# Reshaping a minibinder against Bacillus ArsR

The target, ArsR from Bacillus: MKLVEKNLQTVTEKSVDMLKALGHPIRLQIVRYLISCKISNVTQIQTQLDIPQSTVSVHLAKLKSTRVLKSERRGLEMYYQVADNTAVDIVTLLCN

The starting 78-residue minibinder: SRSSLEERLEQFENALDVFAEVLERYESGDPKEQKEQFKDRVDDMLDAFVDEDDEEDQQMAKRFRALARLIISIISNS

Computed backbone of the complex, before any changes:
Amino acid sequence: MKLVEKNLQTVTEKSVDMLKALGHPIRLQIVRYLISCKISNVTQIQTQLDIPQSTVSVHLAKLKSTRVLKSERRGLEMYYQVADNTAVDIVTLLCN
Amino acid sequence: SRSSLEERLEQFENALDVFAEVLERYESGDPKEQKEQFKDRVDDMLDAFVDEDDEEDQQMAKRFRALARLIISIISNS
């Protein structure tokens, strides 16, 4: 017995969640920056965007929870990169 | 030339909020009919506030229509 229908219902929900996550000026800037540099950590994002670390962390958490970004530990720092090709397409289309 | 990313990001935030709201009302049912309703709502939205004689509005409308087509492609990838 297949449960494909229940999984397909999440496609629209995932798309709405991703659009809501991208619908914020700071989060758009974070994603645009990560598209250009491929991978970065909180300190680099904070410095590049001139935004407090706590604010960057909140937005990174939102982008990660919606699967726009993924993270990995490298030494003592957490590094982030864009994980969703659809998010890349959306940001690229809107920002260029 | 206008290169202010901050101004463009505010316009993009508004557009993404509108598209998320329209897509959120996209409900179960006939997928083909639902996609046509989504297209119609997007066209109605753009017709309501885009000044056809304003070049900046026209360029933004092109980006928003391209975004709508991308979203339709995503939800119909099946």
């Amino acid at each position: 017995m297949k449960l494909v229908e229940k999984n397909l219902q999440t496609v629209t929900e995932k798309s709405v969640d991703m659009l809501k996550a991208l619908g914020h000026p700071i989060r758009l800037q974070i994603v645009r920056y990560l598209i250009s540099c491929k991978i970065s950590n909180v300190t680099q994002i904070q410095t590049q965007l001139d935004i407090p670390q706590s604010t960057v962390s909140v937005h990174l958490a939102k982008l990660k929870s919606t699967r726009v970004l993924k993270s990995e530990r490298r030494g003592l720092e957490m590094y982030y990169q864009v994980a969703d090709n659809t998010a890349v397409d959306i940001v690229t289309l809107l920002c260029n | 030339s206008r290169s202010s990313l901050e101004e463009r990001l505010e316009q993009f935030e508004n557009a993404l909020d509108v598209f998320a709201e329209v897509l959120e009302r996209y409900e179960s049912g006939d997928p083909k009919e639902q996609k046509e309703q989504f297209k119609d709502r997007v066209d109605d939205m753009l017709d309501a506030f885009v000044d056809e004689d304003d070049e900046e509005d026209q360029q933004m409308a092109k980006r928003f229509r391209a975004l709508a087509r991308l979203i339709i492609s995503i939800i119909s990838n099946s």

The binder's first and third helices lay against a largely helical site, where the target offered hydrophobic side chains (Leu19, Leu22, Leu28, Ile90, Leu93, Leu94) and a short Gly23–His24 loop. All structures and binding outcomes here came from computation, not measurement. Each mutant was compared with the reference, the best design up to that point.

## Around the target's loop and leucines

The first mutant combined F12V, E13M and L70Q. Binder Phe12 had packed on target Leu28, Leu94 and Cys95, Glu13 on Gly23 through Pro25, and Leu70 on Asp89 and Ile90. With these substitutions, predicted affinity fell. No reliable complex emerged, and the three effects could not be separated.

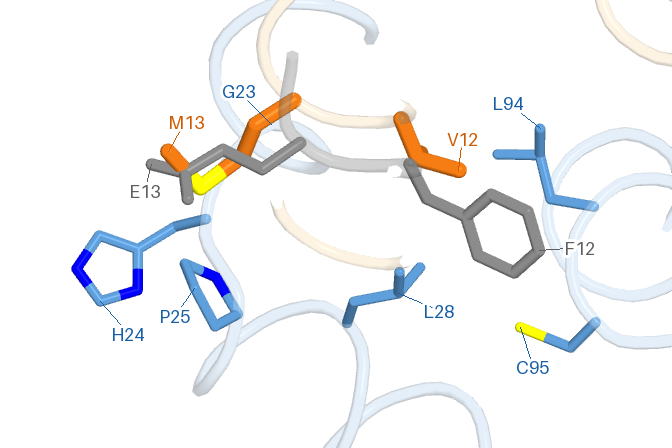
E13M and F12V near target Gly23–Pro25, Leu28, Leu94 and Cys95, with old side chains gray, new ones orange and target residues blue. Dashes in these pictures mark polar contacts in a single prediction; a bond that most other predictions lack is treated as absent in the text.

L9I altered a leucine lying against target Pro25, Leu28 and Gln29. The prediction placed it above the reference, which it replaced. Ile9 packed on Gly23, Pro25 and Leu28 in a shifted pose, and binder Arg2 and Arg8 gained hydrogen bonds to the backbone of target Asn96 and Leu94, respectively. Branching closer to the backbone may have favored this new seating.

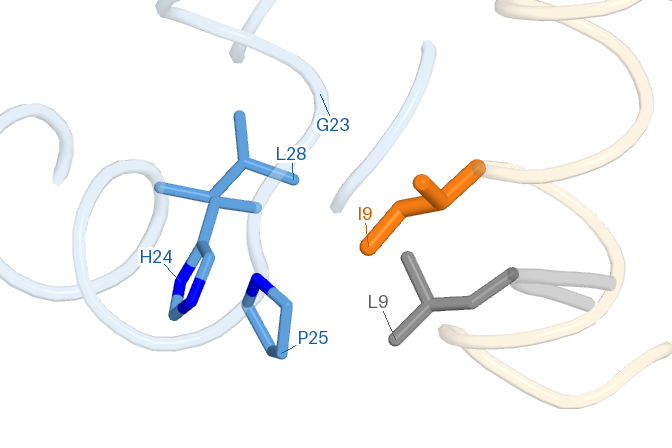
L9I beside target Gly23–Pro25 and Leu28, with the old binder laid onto the new pose.

Next came E27W, L70S and I71T. Binder Glu27 had no stable partner, while Leu70 touched target Asp89 and Ile90, and Ile71 touched Leu19. In a word, the predicted result was worse, and by a lot. The binder found no dependable pose, perhaps because two hydrophobic contacts had turned small and polar.

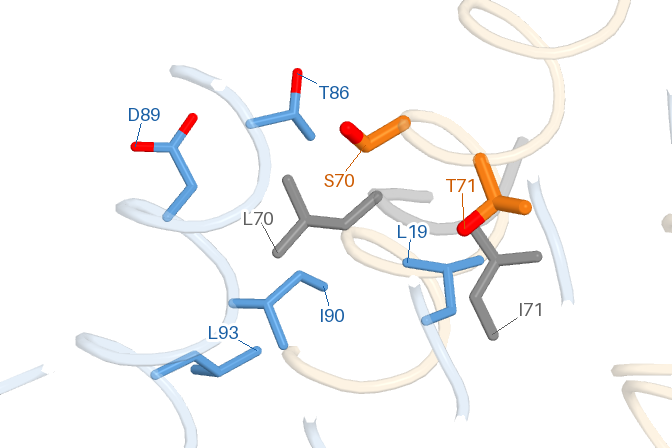
L70S and I71T laid onto the earlier pose, near target Leu19, Asp89 and Ile90.

## The Val11–Val16 stretch and the target's last helix

S78Q lengthened the binder's terminal serine, which had hydrogen-bonded to target Ser15. It left predicted binding about as it was and was not kept. Gln78 only grazed Val11, Ser15 and a few others, suggesting that the hydrogen bond had counted for little.

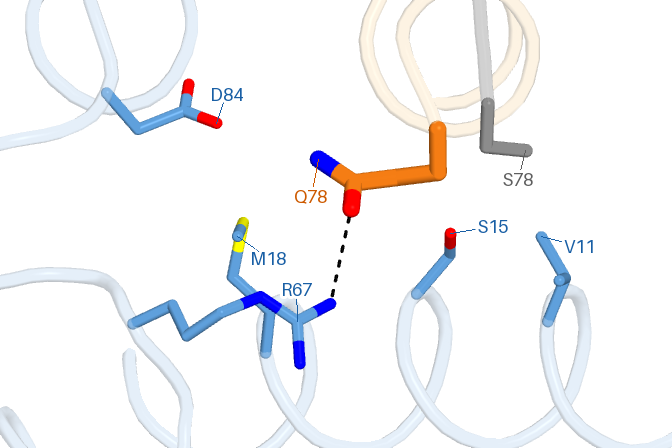
S78Q near target Val11, Ser15, Met18, Arg67 and Asp84.

E13Y, L23T and E27Y changed a glutamate brushing target Gly23, a leucine resting on Thr12 and a glutamate with no regular contact. Once they were introduced, the design became a far weaker binder in the prediction. No credible pose remained. A bulky ring beside the loop or lost packing at position 23 could have been responsible.

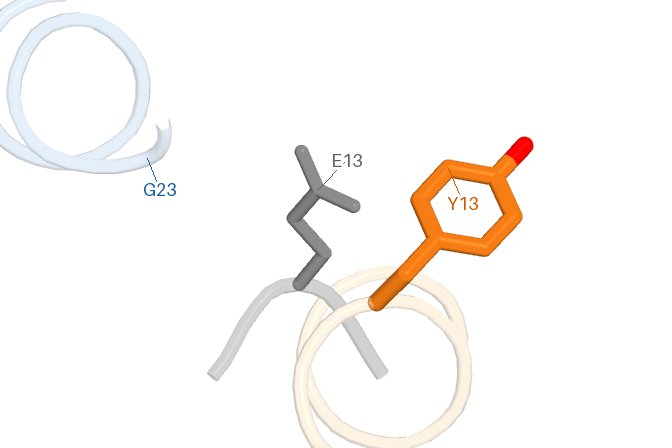
E13Y laid onto the earlier pose beside target Gly23.

R8Q, E13A and L70I followed. Binder Arg8 had packed on target Leu94 and bonded to its backbone, Glu13 had skimmed Gly23, and Leu70 had met Asp89 and Ile90. On this prediction, the trio made binding stronger, and it became the reference. In a shifted pose, Ala13 packed on Gly23, His24 and Pro25, while Gln8 had no steady partner and Ile70 made only glancing contacts. Alanine's small methyl plausibly let the helix nestle against the loop, though it was never tested alone.

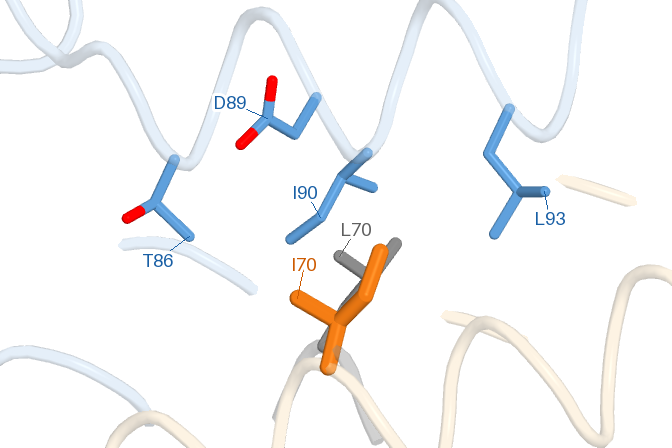
L70I near target Thr86, Asp89, Ile90 and Leu93.

## The middle of the interface and its charged rim

Another mutant carried F12V, L16T and S73R. Binder Phe12 had touched target Leu94 and Cys95, Leu16 had touched Leu22, Leu28, Ile90 and Leu94, and Ser73 had no lasting contact. Predicted affinity rose, and all three were carried forward. Val12 packed on Leu28 and Leu94, Thr16 lay on Leu19, Leu22 and Gly23, and Arg73 formed a salt bridge with Asp89. Either the charge pair or the compact side chains could have helped. F12V had also been in the first, losing mutant, so a group's outcome said little about each member.

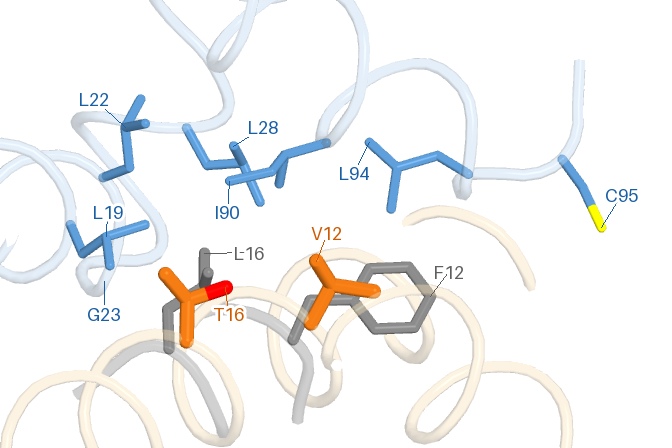
L16T and F12V among target Leu19, Leu22, Gly23, Leu28, Ile90, Leu94 and Cys95.

A13V, E27N and A66I came together. Binder Ala13 sat on the target's Gly23–Pro25 stretch, Glu27 touched Thr12 near the like-charged target Glu13, and Ala66 grazed Leu93. The calculation put this mutant far below the reference, without a trustworthy pose. Branched side chains may have been awkward where the two alanines had been.

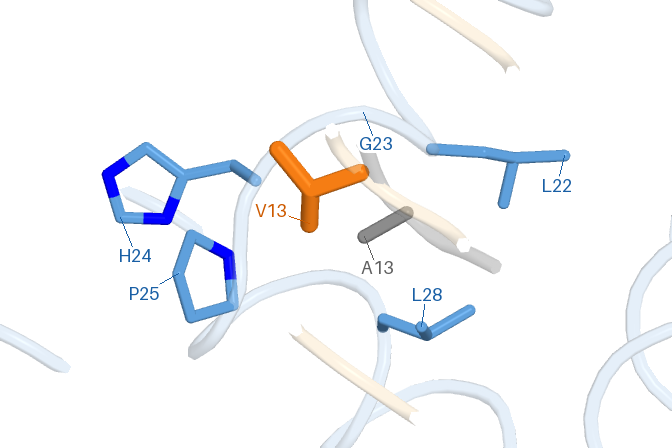
A13V against target Leu22–Pro25 and Leu28.

L23A, E24M and I71V affected three contacts with one target helix. Binder Leu23 and Glu24 had packed on Val16, Glu24 had also paired with Lys20, and Ile71 had rested on Leu19. The short verdict on predicted binding was much worse. The complex could not be modelled with confidence, possibly because two hydrophobic side chains shrank as a salt bridge disappeared.

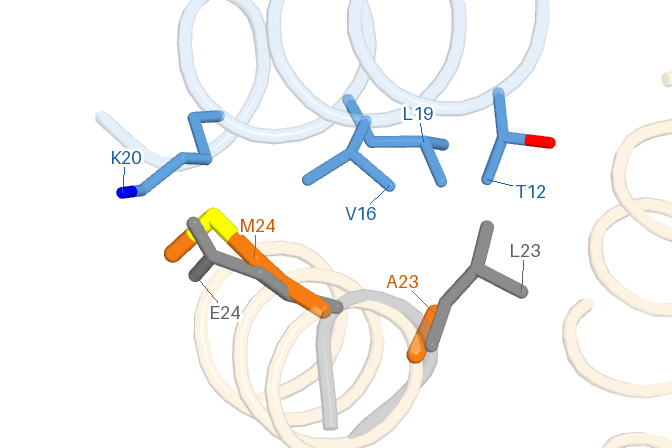
E24M and L23A near target Thr12, Val16, Leu19 and Lys20.

In the mutant with V12L, E24R and Q34S, the old valine had touched target Leu28 and Leu94, the glutamate Val16 and Lys20, and the glutamine, faintly, Thr12. These substitutions greatly weakened predicted binding. No reliable pose was found, but a positive arginine facing Lys20 was a natural suspect.

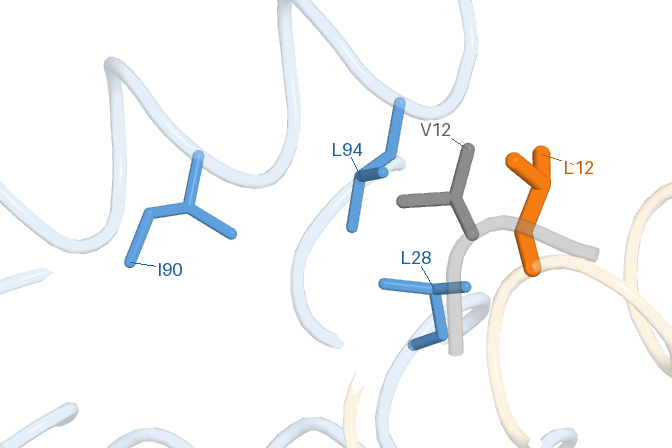
V12L beside target Leu28, Ile90 and Leu94.

V12Y, A13E and E27L replaced the binder's contacts with target Leu28 and Leu94, with Gly23 through Pro25, and with Thr12, respectively. With them in place, the design was predicted to be a much weaker binder, and its pose was uncertain. Glutamate had occupied position 13 in earlier references, so any harm from it probably depended on its neighbors.

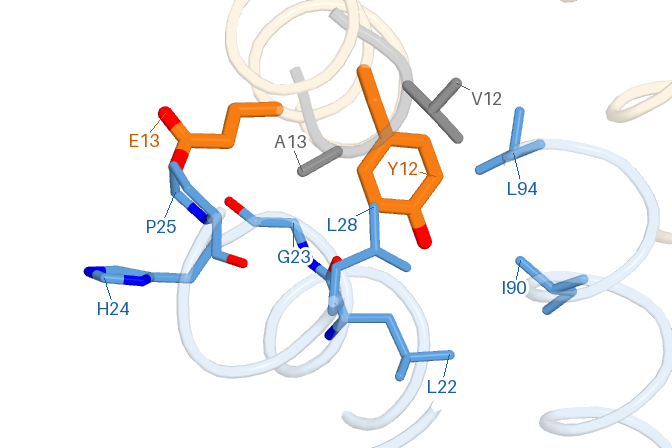
A13E and V12Y near target Leu22–Pro25, Leu28, Ile90 and Leu94.

## Target Leu19, Leu28 and Leu94

I71K alone changed the isoleucine packed on target Leu19. By this prediction, it made binding far weaker. Lys71 merely brushed Thr12, the pose moved, and distant contacts went too, including binder Ile9 on target Pro25. A charge was probably a poor fit where hydrophobic packing had helped seat the binder.

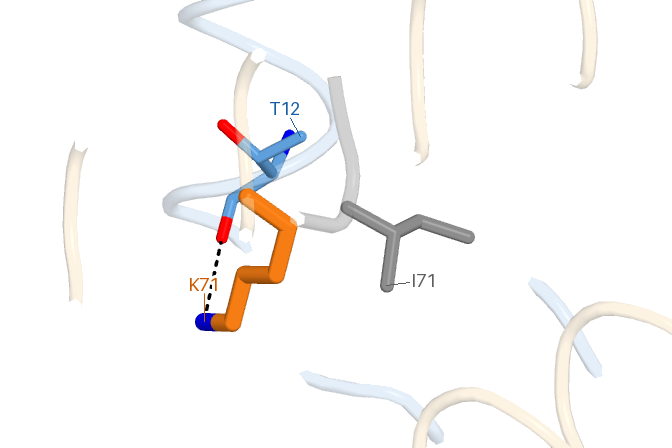
I71K near target Thr12, with the old binder laid onto the new pose.

V12F restored the original residue where valine touched target Leu28 and Leu94. Predicted affinity stayed roughly where it was, and valine was retained. The ring also reached Ile90 and Leu93, but binder Ile9 lost Leu94 and Gln8 lost a hydrogen bond to the Cys95 backbone. Gains and losses apparently cancelled, suggesting that F12V had not driven the earlier improvement.

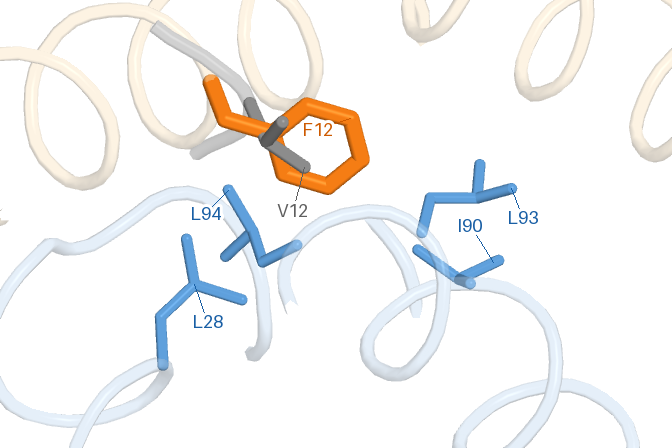
V12F among target Leu28, Ile90, Leu93 and Leu94.

I9V, R63S and R73M were tried jointly. Binder Ile9 had packed on target Pro25, Leu28, Gln29 and Leu94, Arg63 had packed on Leu93 and bonded to its backbone, and Arg73 had paired with Asp89. The prediction ranked this mutant far beneath the reference and gave no firm pose. Reduced packing and the loss of both arginines may each have contributed.

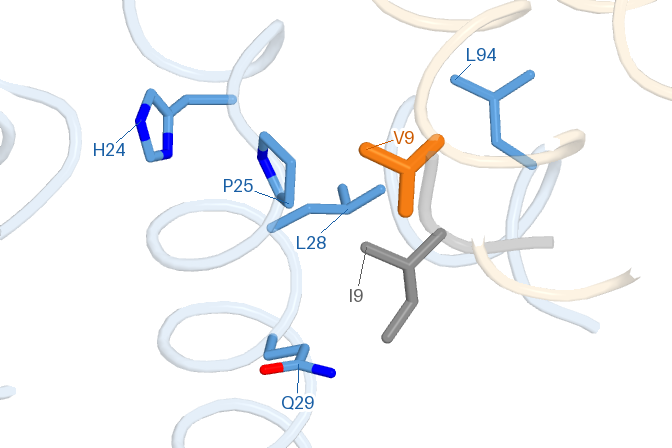
I9V near target His24, Pro25, Leu28, Gln29 and Leu94.

V12Y, I71G and S78N changed residues touching target Leu28 and Leu94, Leu19, and Val11, respectively. Summed up, the computed outcome was far worse, with no convincing complex. Glycine removed the side chain that had met Leu19 and tends to destabilize helices, while tyrosine may have put its hydroxyl among hydrophobic residues.

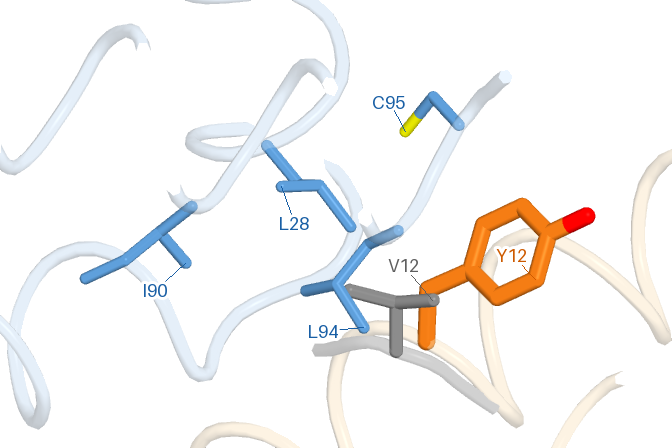
V12Y beside target Leu28, Ile90, Leu94 and Cys95.

## The edge at target Arg32

L5D changed a binder leucine that lay against target Arg32. It strengthened predicted binding and was kept. Asp5 formed a salt bridge with Arg32, and Ile9 now packed on that arginine too. An opposite charge probably suited this edge better than hydrophobic contact alone.

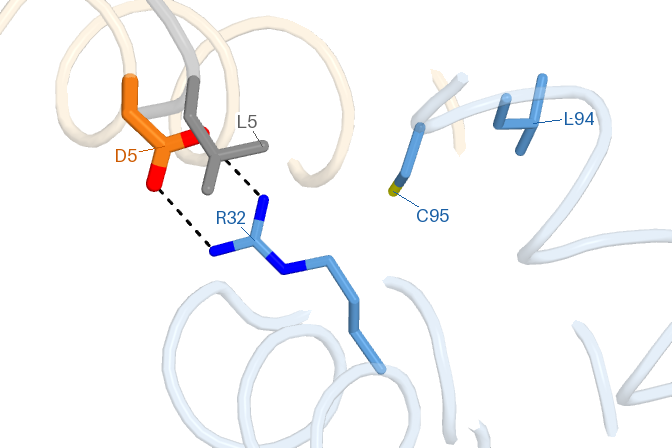
L5D with target Arg32, Leu94 and Cys95.

## What ArsR asked of a binder

The best design carried L5D, R8Q, L9I, F12V, E13A, L16T, L70I and S73R, and was predicted to bind far better than the start, with a confidently modelled interface.

Its sequence: SRSSDEEQIEQVANATDVFAEVLERYESGDPKEQKEQFKDRVDDMLDAFVDEDDEEDQQMAKRFRALARIIIRIISNS

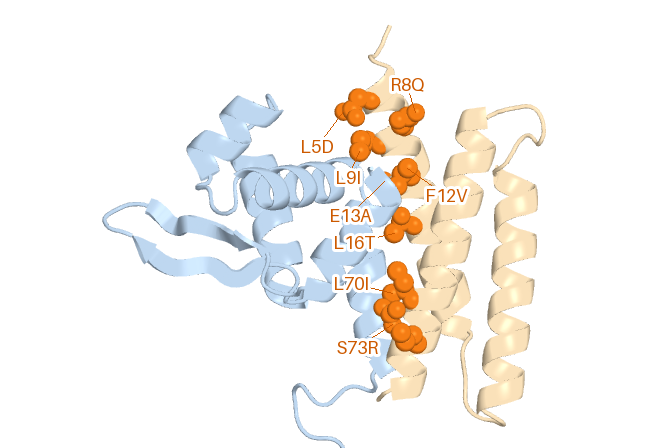
The final complex, with the target pale blue, the binder pale orange and side chains that differ from the start as orange spheres.

On the binder's first helix, the predictions favored aspartate at position 5 facing target Arg32, isoleucine at 9 against Pro25 and Leu28, and either valine or phenylalanine at 12 against Leu28 and Leu94. With less direct evidence, they favored compact Ala13 and Thr16 by the Gly23 loop, Leu23 against Val16, and Glu24 opposite Lys20.

On the third helix, Arg63, Phe64, Ala66 and Leu67 covered the target's Ile90, Leu93 and Leu94 patch. The predictions also favored keeping 70 and 71 hydrophobic and retaining Arg73, although none of these three made a steady contact in the final model.

The clearest thing to avoid was lysine at 71. Mutants that shrank Ile71 or Leu23, removed Glu24, or put tyrosine at 12 or 13 were also predicted to fare badly, but each carried other substitutions that could have shared the blame.